# Reshaping a minibinder against peptidyl-prolyl cis-trans isomerase C

A cysteine sits in a loop just ahead of a proline on the surface of peptidyl-prolyl cis-trans isomerase C. The site that includes it mixes leucines, phenylalanines and a methionine with histidines and charged side chains, and facing it is a helical minibinder of 88 residues. All structures and binding effects here are predicted by computation, and none has been measured.

Target sequence: MAKSAAALHILVKEEKLAHEILAKLERGISFDHLAKRYSKCPSGRHGGDLGEFPQGTMVGPFDQAVFSCPLLKPYGPVKTKFGYHIIKVLYRR

Starting binder: GVSARAVMRLNGRLFREEMRLGVGDLAESPDVRLTVRLAREILPDASDEEIREAVKAVLEDYKEVGIIKDDEELERKLREAEEILRRR

The predicted pose of the binder on its target:
Amino acid sequence: MAKSAAALHILVKEEKLAHEILAKLERGISFDHLAKRYSKCPSGRHGGDLGEFPQGTMVGPFDQAVFSCPLLKPYGPVKTKFGYHIIKVLYRR
Amino acid sequence: GVSARAVMRLNGRLFREEMRLGVGDLAESPDVRLTVRLAREILPDASDEEIREAVKAVLEDYKEVGIIKDDEELERKLREAEEILRRR
């Protein structure tokens, strides 16, 4: 079956910061707030929203995480050539 | 005016193109020609002014996160966008 997913992400350059952000998410600090504050991706200005995209359109580690991790739970860090991602998949279909 | 949702969609498309192509990284500002093209694809019925507004908003996001370093670089990118839109 063809699949797509909608996801948010936060991109940072250092693994230590990614773990600190994950700890803040666990304490209930909003993904939107942390994306706006810490993300080095321009999408962070809008809560890290990447919209919906088909499986196979992102770089391998990112794509694998998006299509395998639990929904609605922050997941990461995922390492790519851009740095370290924290991902929150909203839905798959 | 251009909606926040349209700017968000353009940001996502730019990120996907950069990840898919495997070129550049987020430390370098986006190709303005690509940015205009993607804005046209997302907003197929938009006027040139609306496309300009969407491109400007996205490039401002790039400046906010430090990829575009200052107002001079932003202005150069915006002038490039104007030239691309004026050509057709």
């Amino acid at each position: 079956m063809a699949k797509s997913a909608a996801a948010l992400h936060i991109l940072v350059k250092e693994e230590k910061l990614a773990h600190e952000i994950l700890a803040k998410l666990e304490r209930g600090i909003s993904f939107d707030h942390l994306a706006k504050r810490y993300s080095k991706c321009p999408s962070g200005r809008h809560g890290g929203d990447l919209g919906e995209f088909p499986q196979g359109t992102m770089v391998g580690p990112f794509d694998q995480a998006v299509f395998s991790c639990p929904l609605l739970k922050p997941y990461g860090p995922v390492k790519t050539k851009f740095g370290y991602h924290i991902i929150k998949v909203l839905y798959r279909r | 005016g251009v909606s926040a949702r349209a700017v968000m969609r353009l940001n996502g498309r730019l990120f996907r193109e950069e990840m898919r192509l495997g070129v550049g990284d987020l430390a370098e500002s986006p190709d303005v020609r690509l940015t205009v093209r993607l804005a046209r694809e997302i907003l197929p019925d938009a006027s040139d002014e609306e496309i300009r507004e969407a491109v400007k908003a996205v490039l401002e996001d790039y400046k906010e996160v430090g990829i575009i370093k200052d107002d001079e670089e932003l202005e150069r990118k915006l002038r490039e966008a104007e030239e691309i839109l004026r050509r057709r």

At the outset, the binder's helix 1 lays Met8, Asn11, Phe15, Arg16 and Met19 across the site. Helix 2 adds Leu26, while helix 4 covers the target's Pro42, Arg45 and His46. Each candidate is made from the incumbent, the best design so far, and compared with it.

## Met8Phe

Met8Phe weakens predicted binding. The binder's methionine, on helix 1, rests against the target's His46 and Asp49, whereas the phenylalanine candidate cannot be placed reliably. A rigid ring may adapt less well than a flexible chain to this polar patch. Met8 stays.

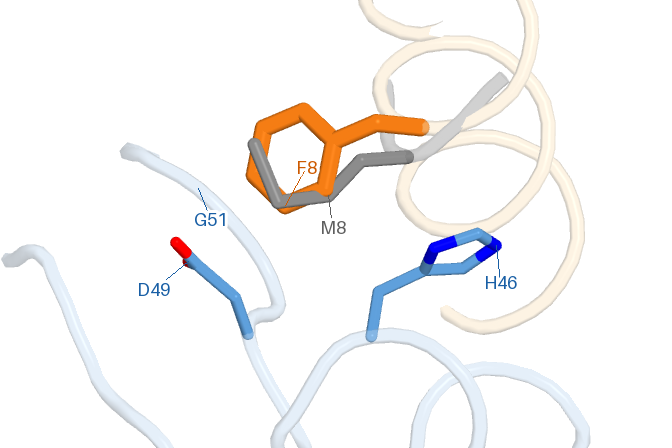
Met8Phe beside the target's His46, Asp49 and Gly51, with the old side chain in gray, the new in orange and target residues in blue. Each close-up shows one of several predicted models, with close polar atoms joined by dashes; some don't hold up in repeat predictions, and the text doesn't count them.

## Asp61Glu

With Asp61Glu, the modelled interface deteriorates. The aspartate on the binder's helix 4 lies against the target's Pro42 and Arg45 and hydrogen-bonds to His46. Glutamate keeps the charge and adds just a methylene, yet gives no dependable binding mode, which suggests that reach and geometry matter here.

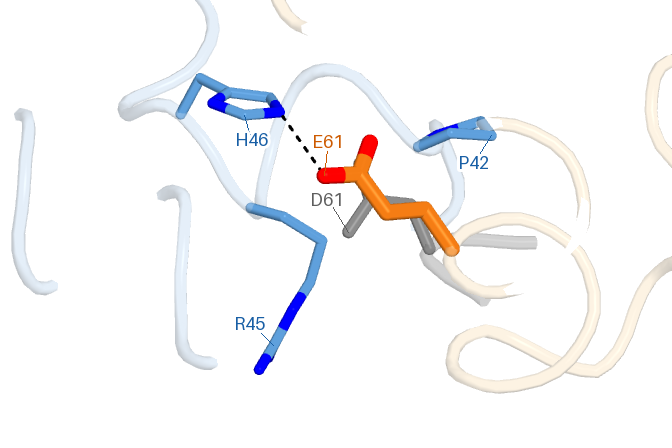
Asp61Glu with the target's Pro42, Arg45 and His46.

## Gly12Val + Arg20His + Asp61Leu

Combining Gly12Val + Arg20His + Asp61Leu makes the design far less likely to bind, by the model. In the incumbent, Gly12 and Arg20 of helix 1 only graze the target's Leu50 and Thr57, respectively. Leucine cannot reproduce Asp61's side-chain hydrogen bond, and valine might crowd position 12, but the complex is too uncertain to inspect and no single mutation can be blamed.

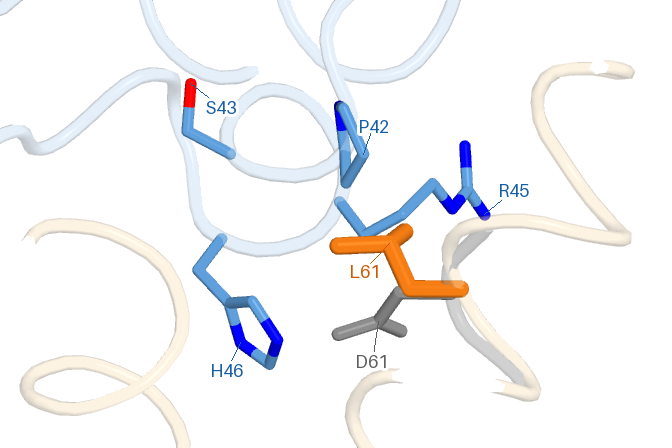
Asp61Leu, with the candidate overlaid on the earlier pose, near the target's Pro42, Ser43, Arg45 and His46.

## Met19Val

Predicted binding is weaker with Met19Val. From late in helix 1, the binder's methionine reaches a hydrophobic cluster made of the target's Met58, Val59, Phe62 and Phe82. Valine is short and branches close to the backbone, so it probably cannot fill that space, although there is no trustworthy pose to show it.

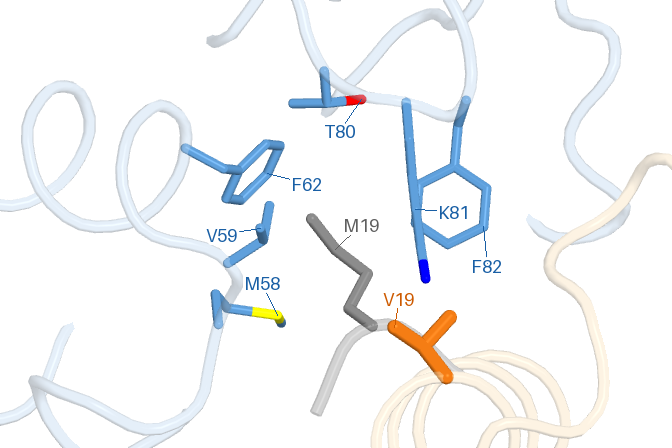
Met19Val, overlaid on the earlier pose, among target residues including Met58, Val59, Phe62 and Phe82.

## Asn11His

Asn11His improves the modelled interface, and this candidate replaces the starting design as incumbent. Both the old and the new side chain on helix 1 lie against the target's Pro42 and Ser43, so the contacts do not explain the gain. The imidazole may offer the proline a broader face while remaining polar enough for the serine.

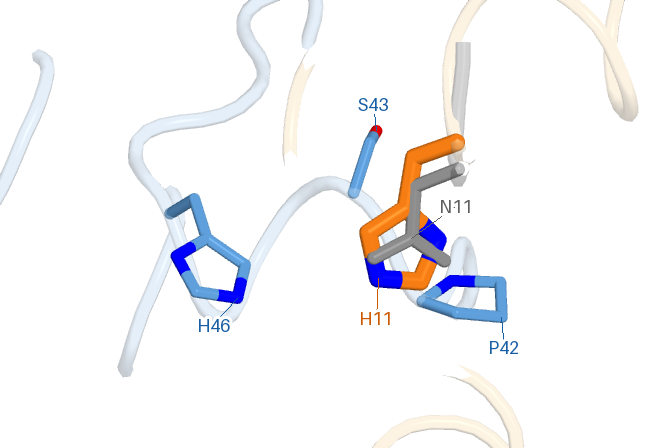
Asn11His next to the target's Pro42, Ser43 and His46.

## Glu18Trp

Glu18Trp leaves predicted binding about the same. The glutamate on helix 1 scarcely reaches the target's Lys81 and Phe82, while tryptophan settles against its Leu11 and Phe82. Meanwhile the binder's Leu26 loses contact with Phe82, so the indole may simply trade one hydrophobic contact for another. The mutation is not kept.

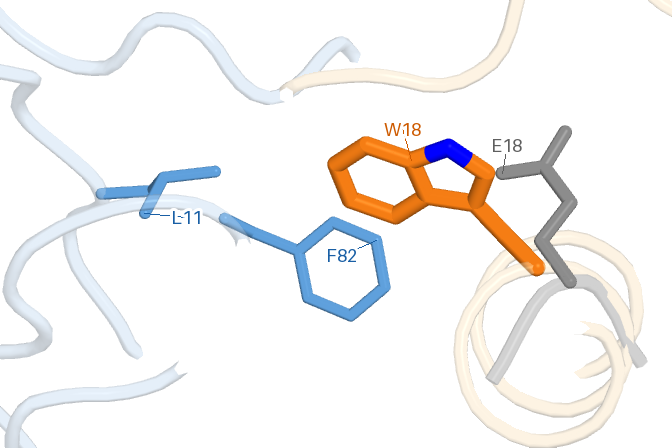
Glu18Trp with the target's Leu11 and Phe82.

## Met19Val with His11 in place

When Met19Val is made in the His11 incumbent, the modelled interface again deteriorates. This time there is a pose to read. Valine still meets the target's Met58, Val59 and Phe82 but no longer its Phe62, and the binder's Phe15 loses the target's Cys41. That supports the idea that this cluster needs methionine's length.

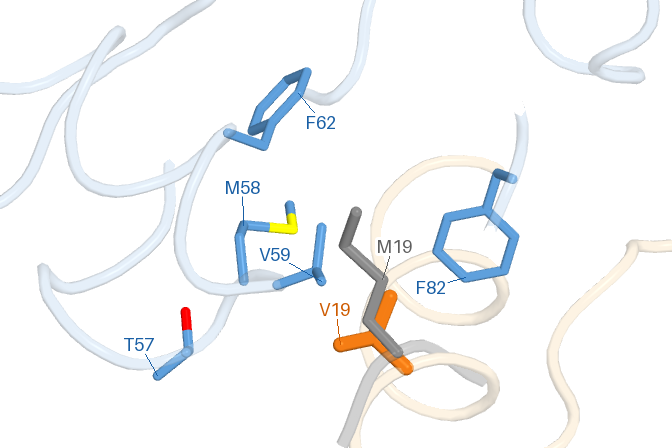
Met19Val amid the target's Thr57, Met58, Val59, Phe62 and Phe82.

## His11Val + Leu26Met + Asp61Gln

His11Val + Leu26Met + Asp61Gln gives much weaker predicted binding. The binder's Val11 still touches the target's Pro42 and Ser43, and Gln61 retains both the contact with Arg45 and the hydrogen bond to His46. On helix 2, Met26 keeps the target's Phe82 but gives up its Leu11 and Cys41.

Elsewhere, the binder's Val7 and Val65 part from the target's His46 and Arg45, respectively, while its Arg16 gains a hydrogen bond to the backbone of the target's Leu50. Thinner packing and the missing negative charge could both contribute, but their effects cannot be separated here.

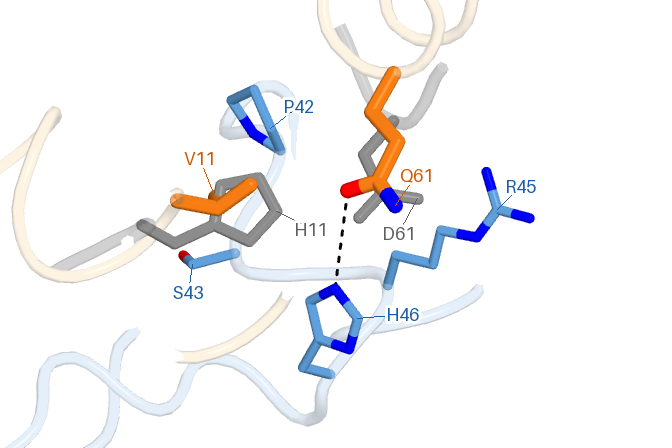
Asp61Gln and His11Val around the target's Pro42, Ser43, Arg45 and His46.

## Asp61Gln

On its own, Asp61Gln leaves the design far less likely to bind, by the model. The incumbent's aspartate touches the target's Arg45 and hydrogen-bonds to His46, whereas the glutamine candidate finds no convincing placement. Glutamine is both longer and neutral. Taken with the glutamate result, this points to a preference for a short carboxylate beside the arginine and histidine.

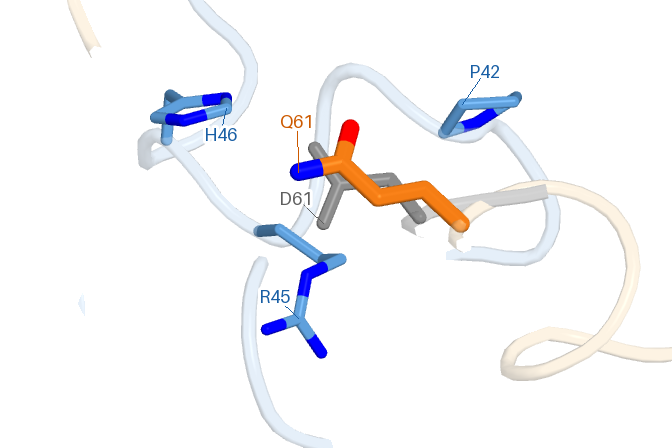
Asp61Gln facing the target's Pro42, Arg45 and His46.

## Arg16Ile

The modelled interface is no better or worse for Arg16Ile. In this incumbent, the arginine on helix 1 leans on the target's Met58. Isoleucine keeps that contact and adds Phe53 and Thr57, and the binder's Phe15 now reaches the target's Phe62. A sizeable nonpolar side chain can apparently stand in for arginine's aliphatic stem, but it brings no clear gain, and Arg16 remains.

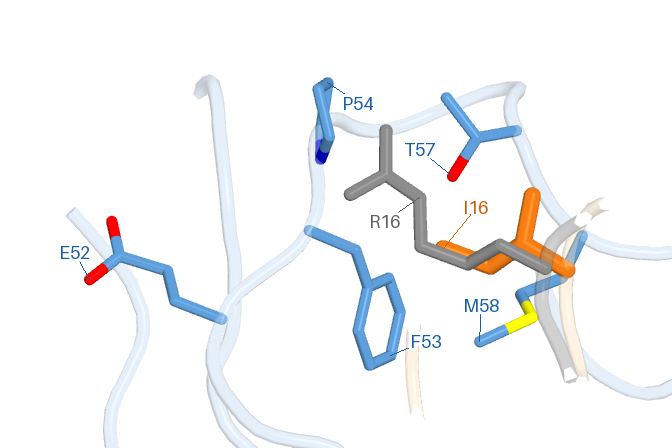
Arg16Ile alongside the target's Glu52, Phe53, Pro54, Thr57 and Met58.

## Gly24Ala

Gly24Ala strengthens predicted binding and is carried forward. Like the glycine before it, this alanine on helix 2 only brushes the target's Lys81 and Phe82. The changes lie elsewhere: the backbone of the binder's Met19 gains a hydrogen bond to Lys81, its Val65 picks up the target's Lys40 and Cys41, and its Leu26 leaves the target's Leu11. Alanine favors a helix more than glycine does, so the benefit may come indirectly from a steadier helix 2.

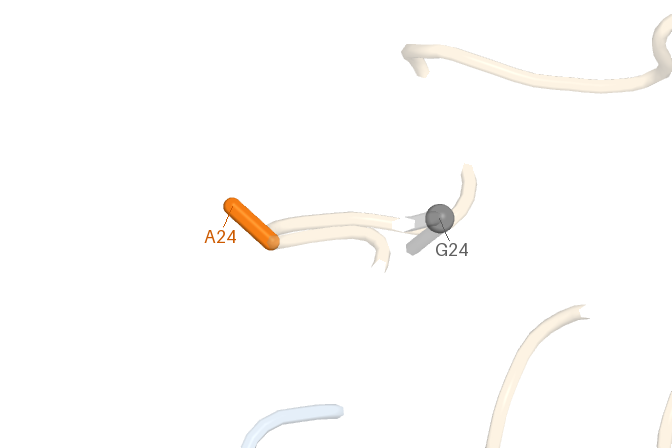
Gly24Ala, with the old binder overlaid on the new pose and no target residue near enough to be drawn.

## Gly12Ala + Glu18Ala + Ile67Tyr

With Gly12Ala + Glu18Ala + Ile67Tyr, the modelled interface improves greatly, and all three mutations enter the incumbent. On helix 1, Ala12 and Ala18 turn marginal contacts into packing against the target's Leu50 and Phe82, respectively. In the loop after helix 4, Tyr67 keeps isoleucine's contact with the target's Pro42, lies against Lys40 and hydrogen-bonds to that lysine's backbone.

The neighbors adjust too. The binder's Phe15 exchanges the target's Met58 for Leu11, and its Arg16 leaves the target's Thr57 and bonds to the Leu50 backbone. The hydrogen bond to the target's Lys81 passes from the backbone of the binder's Met19 to that of Gly22. Methyl groups plausibly suit the close approach of helix 1, and tyrosine offers a hydroxyl that isoleucine lacks, but the credit belongs to the set.

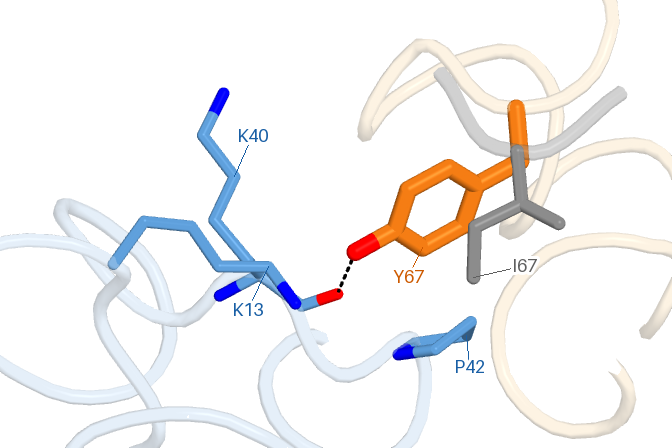
Ile67Tyr with the target's Lys13, Lys40 and Pro42.

## Phe15Gly

Predicted binding becomes far weaker with Phe15Gly. The binder's phenylalanine projects from helix 1 into a pocket lined by the target's His9, Leu11, Cys41, Leu50, Phe82 and His85. Without it, no reliable complex emerges. Glycine would leave this pocket empty and may loosen the helix as well.

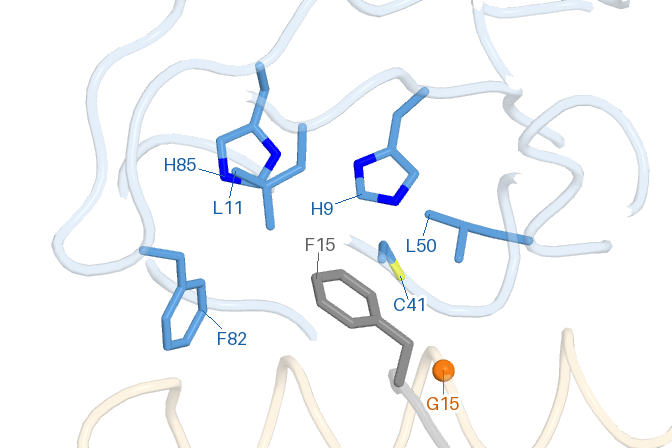
Phe15Gly among the target's His9, Leu11, Cys41, Leu50, Phe82 and His85.

## Ala4Arg + Arg16Ser + Arg20Ser

The candidate carrying Ala4Arg + Arg16Ser + Arg20Ser is much less likely to bind, by the model. Binder positions 4 and 20 stay at the fringe of the interface. Ser16 keeps the target's Met58 but loses Phe53 and the hydrogen bond to the Leu50 backbone, and the binder's Phe15 shifts from the target's Leu11 back to Met58. Shortening residue 16 is the most visible suspect, though the other mutations could also affect helix 1.

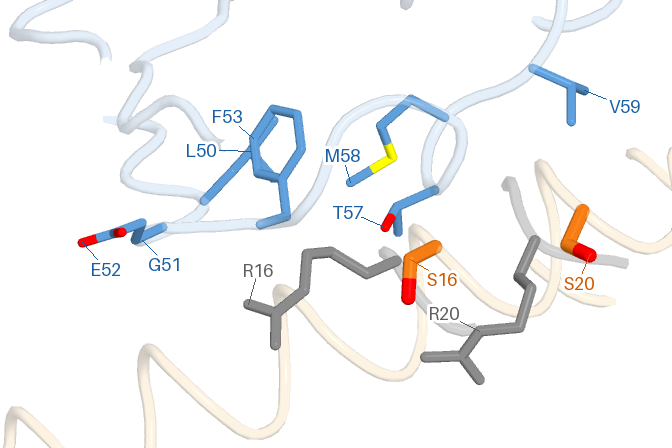
Arg16Ser and Arg20Ser opposite target residues including Leu50, Phe53, Thr57, Met58 and Val59.

## Val65Thr

Val65Thr makes the modelled interface deteriorate sharply. The valine on helix 4 sits against the target's Pro42 and Arg45. Threonine holds only the proline, and the binder's neighboring Glu64 also stops packing against Arg45. Since valine and threonine are close in shape, the likely trouble is a hydroxyl where a methyl had covered nonpolar surface.

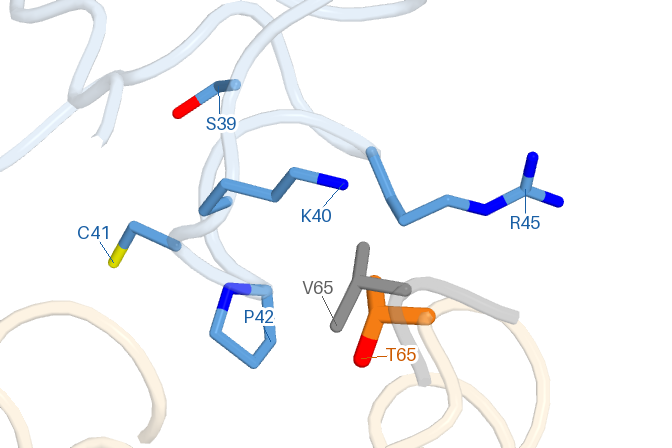
Val65Thr near the target's Ser39, Lys40, Cys41, Pro42 and Arg45.

## Val23Trp

After Val23Trp, predicted binding is much weaker. This binder residue lies in the loop between helices 1 and 2, and either side chain makes only glancing contact with the target's Phe82. The contacts do not account for the loss, though the bulky indole might disturb the binder's own turn.

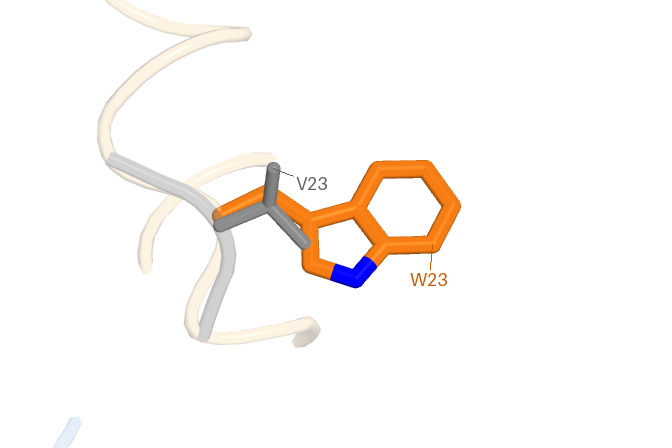
Val23Trp, with no target residue close enough to appear.

## Phe15Gln

By the model, Phe15Gln makes binding far less likely. The binder's aromatic ring had packed against the target's Cys41 and the surrounding leucines and aromatics, and with glutamine the binder cannot be positioned with any certainty. Glutamine suits a helix well, so the loss of the hydrophobic ring is the simplest explanation for both this result and the glycine one.

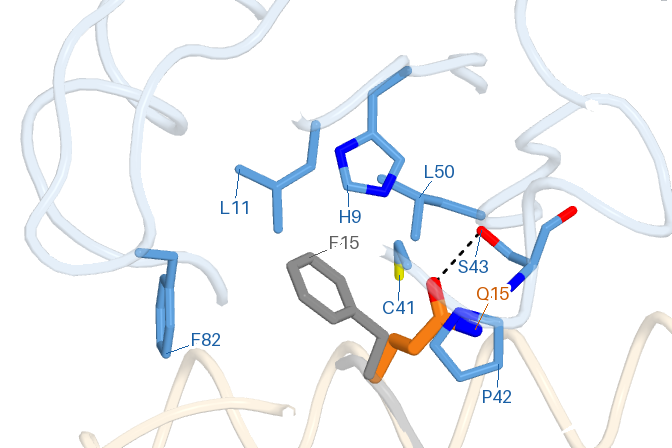
Phe15Gln with target residues including His9, Leu11, Cys41, Leu50 and Phe82.

## Asp61Ile

The modelled interface deteriorates severely with Asp61Ile. Isoleucine keeps the target's Arg45 and adds Pro42, but the hydrogen bond to the target's His46 disappears, as does the contact between that histidine and the binder's Val7. Nonpolar packing seems a poor substitute for aspartate's charge and geometry, and the incumbent stands.

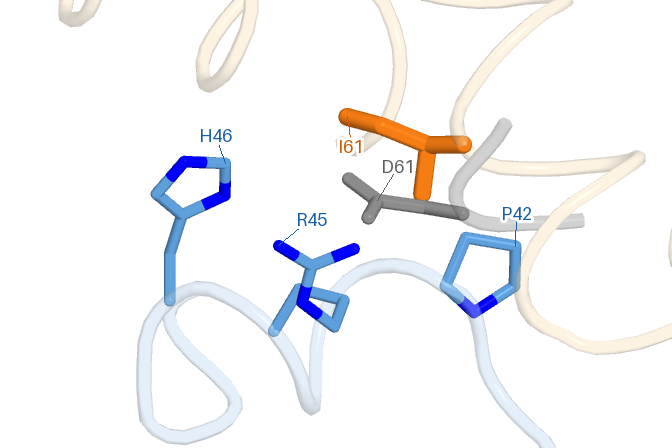
Asp61Ile against the target's Pro42, Arg45 and His46.

## Asn11His + Gly12Ala + Glu18Ala + Gly24Ala + Ile67Tyr

The best design overall carries these five mutations. Its predicted binding is far stronger than that of the starting binder, and its interface is modelled with confidence.

Final binder: GVSARAVMRLHARLFREAMRLGVADLAESPDVRLTVRLAREILPDASDEEIREAVKAVLEDYKEVGYIKDDEELERKLREAEEILRRR

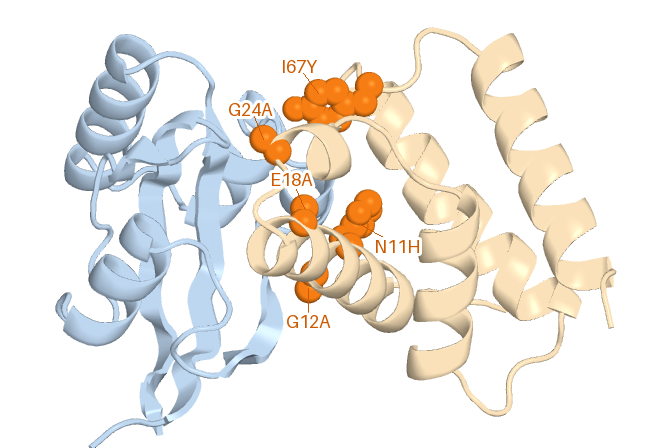
The whole final complex, with the target in pale blue, the binder in pale orange and the side chains that differ from the start as orange spheres.

## What this target wants from a binder

The predictions favor a helix that puts an aromatic ring, Phe15, into the pocket at the target's Cys41, and a long hydrophobic side chain, Met19, within reach of the target's Phe62. Around these anchors they prefer methionine to phenylalanine at binder position 8, and histidine to asparagine at 11. Position 16 accepts arginine or isoleucine, both substantial enough to cover the target's Phe53 and Met58. Alanine is favored at 24, and also at 12 and 18 as part of a set with Tyr67, which bonds to the backbone of the target's Lys40.

On helix 4, the predictions favor the short, acidic Asp61 beside the target's Arg45 and His46, and the nonpolar Val65 over its Pro42 and Arg45. The final model also has salt bridges from the binder's Glu28 and Glu64 to the target's Lys13 and Arg45, respectively, although no candidate mutates either glutamate.

The changes to avoid, by the model, are removing the ring at binder position 15, shortening 19, making 65 polar, putting great bulk in the loop at 23, and lengthening or neutralizing Asp61.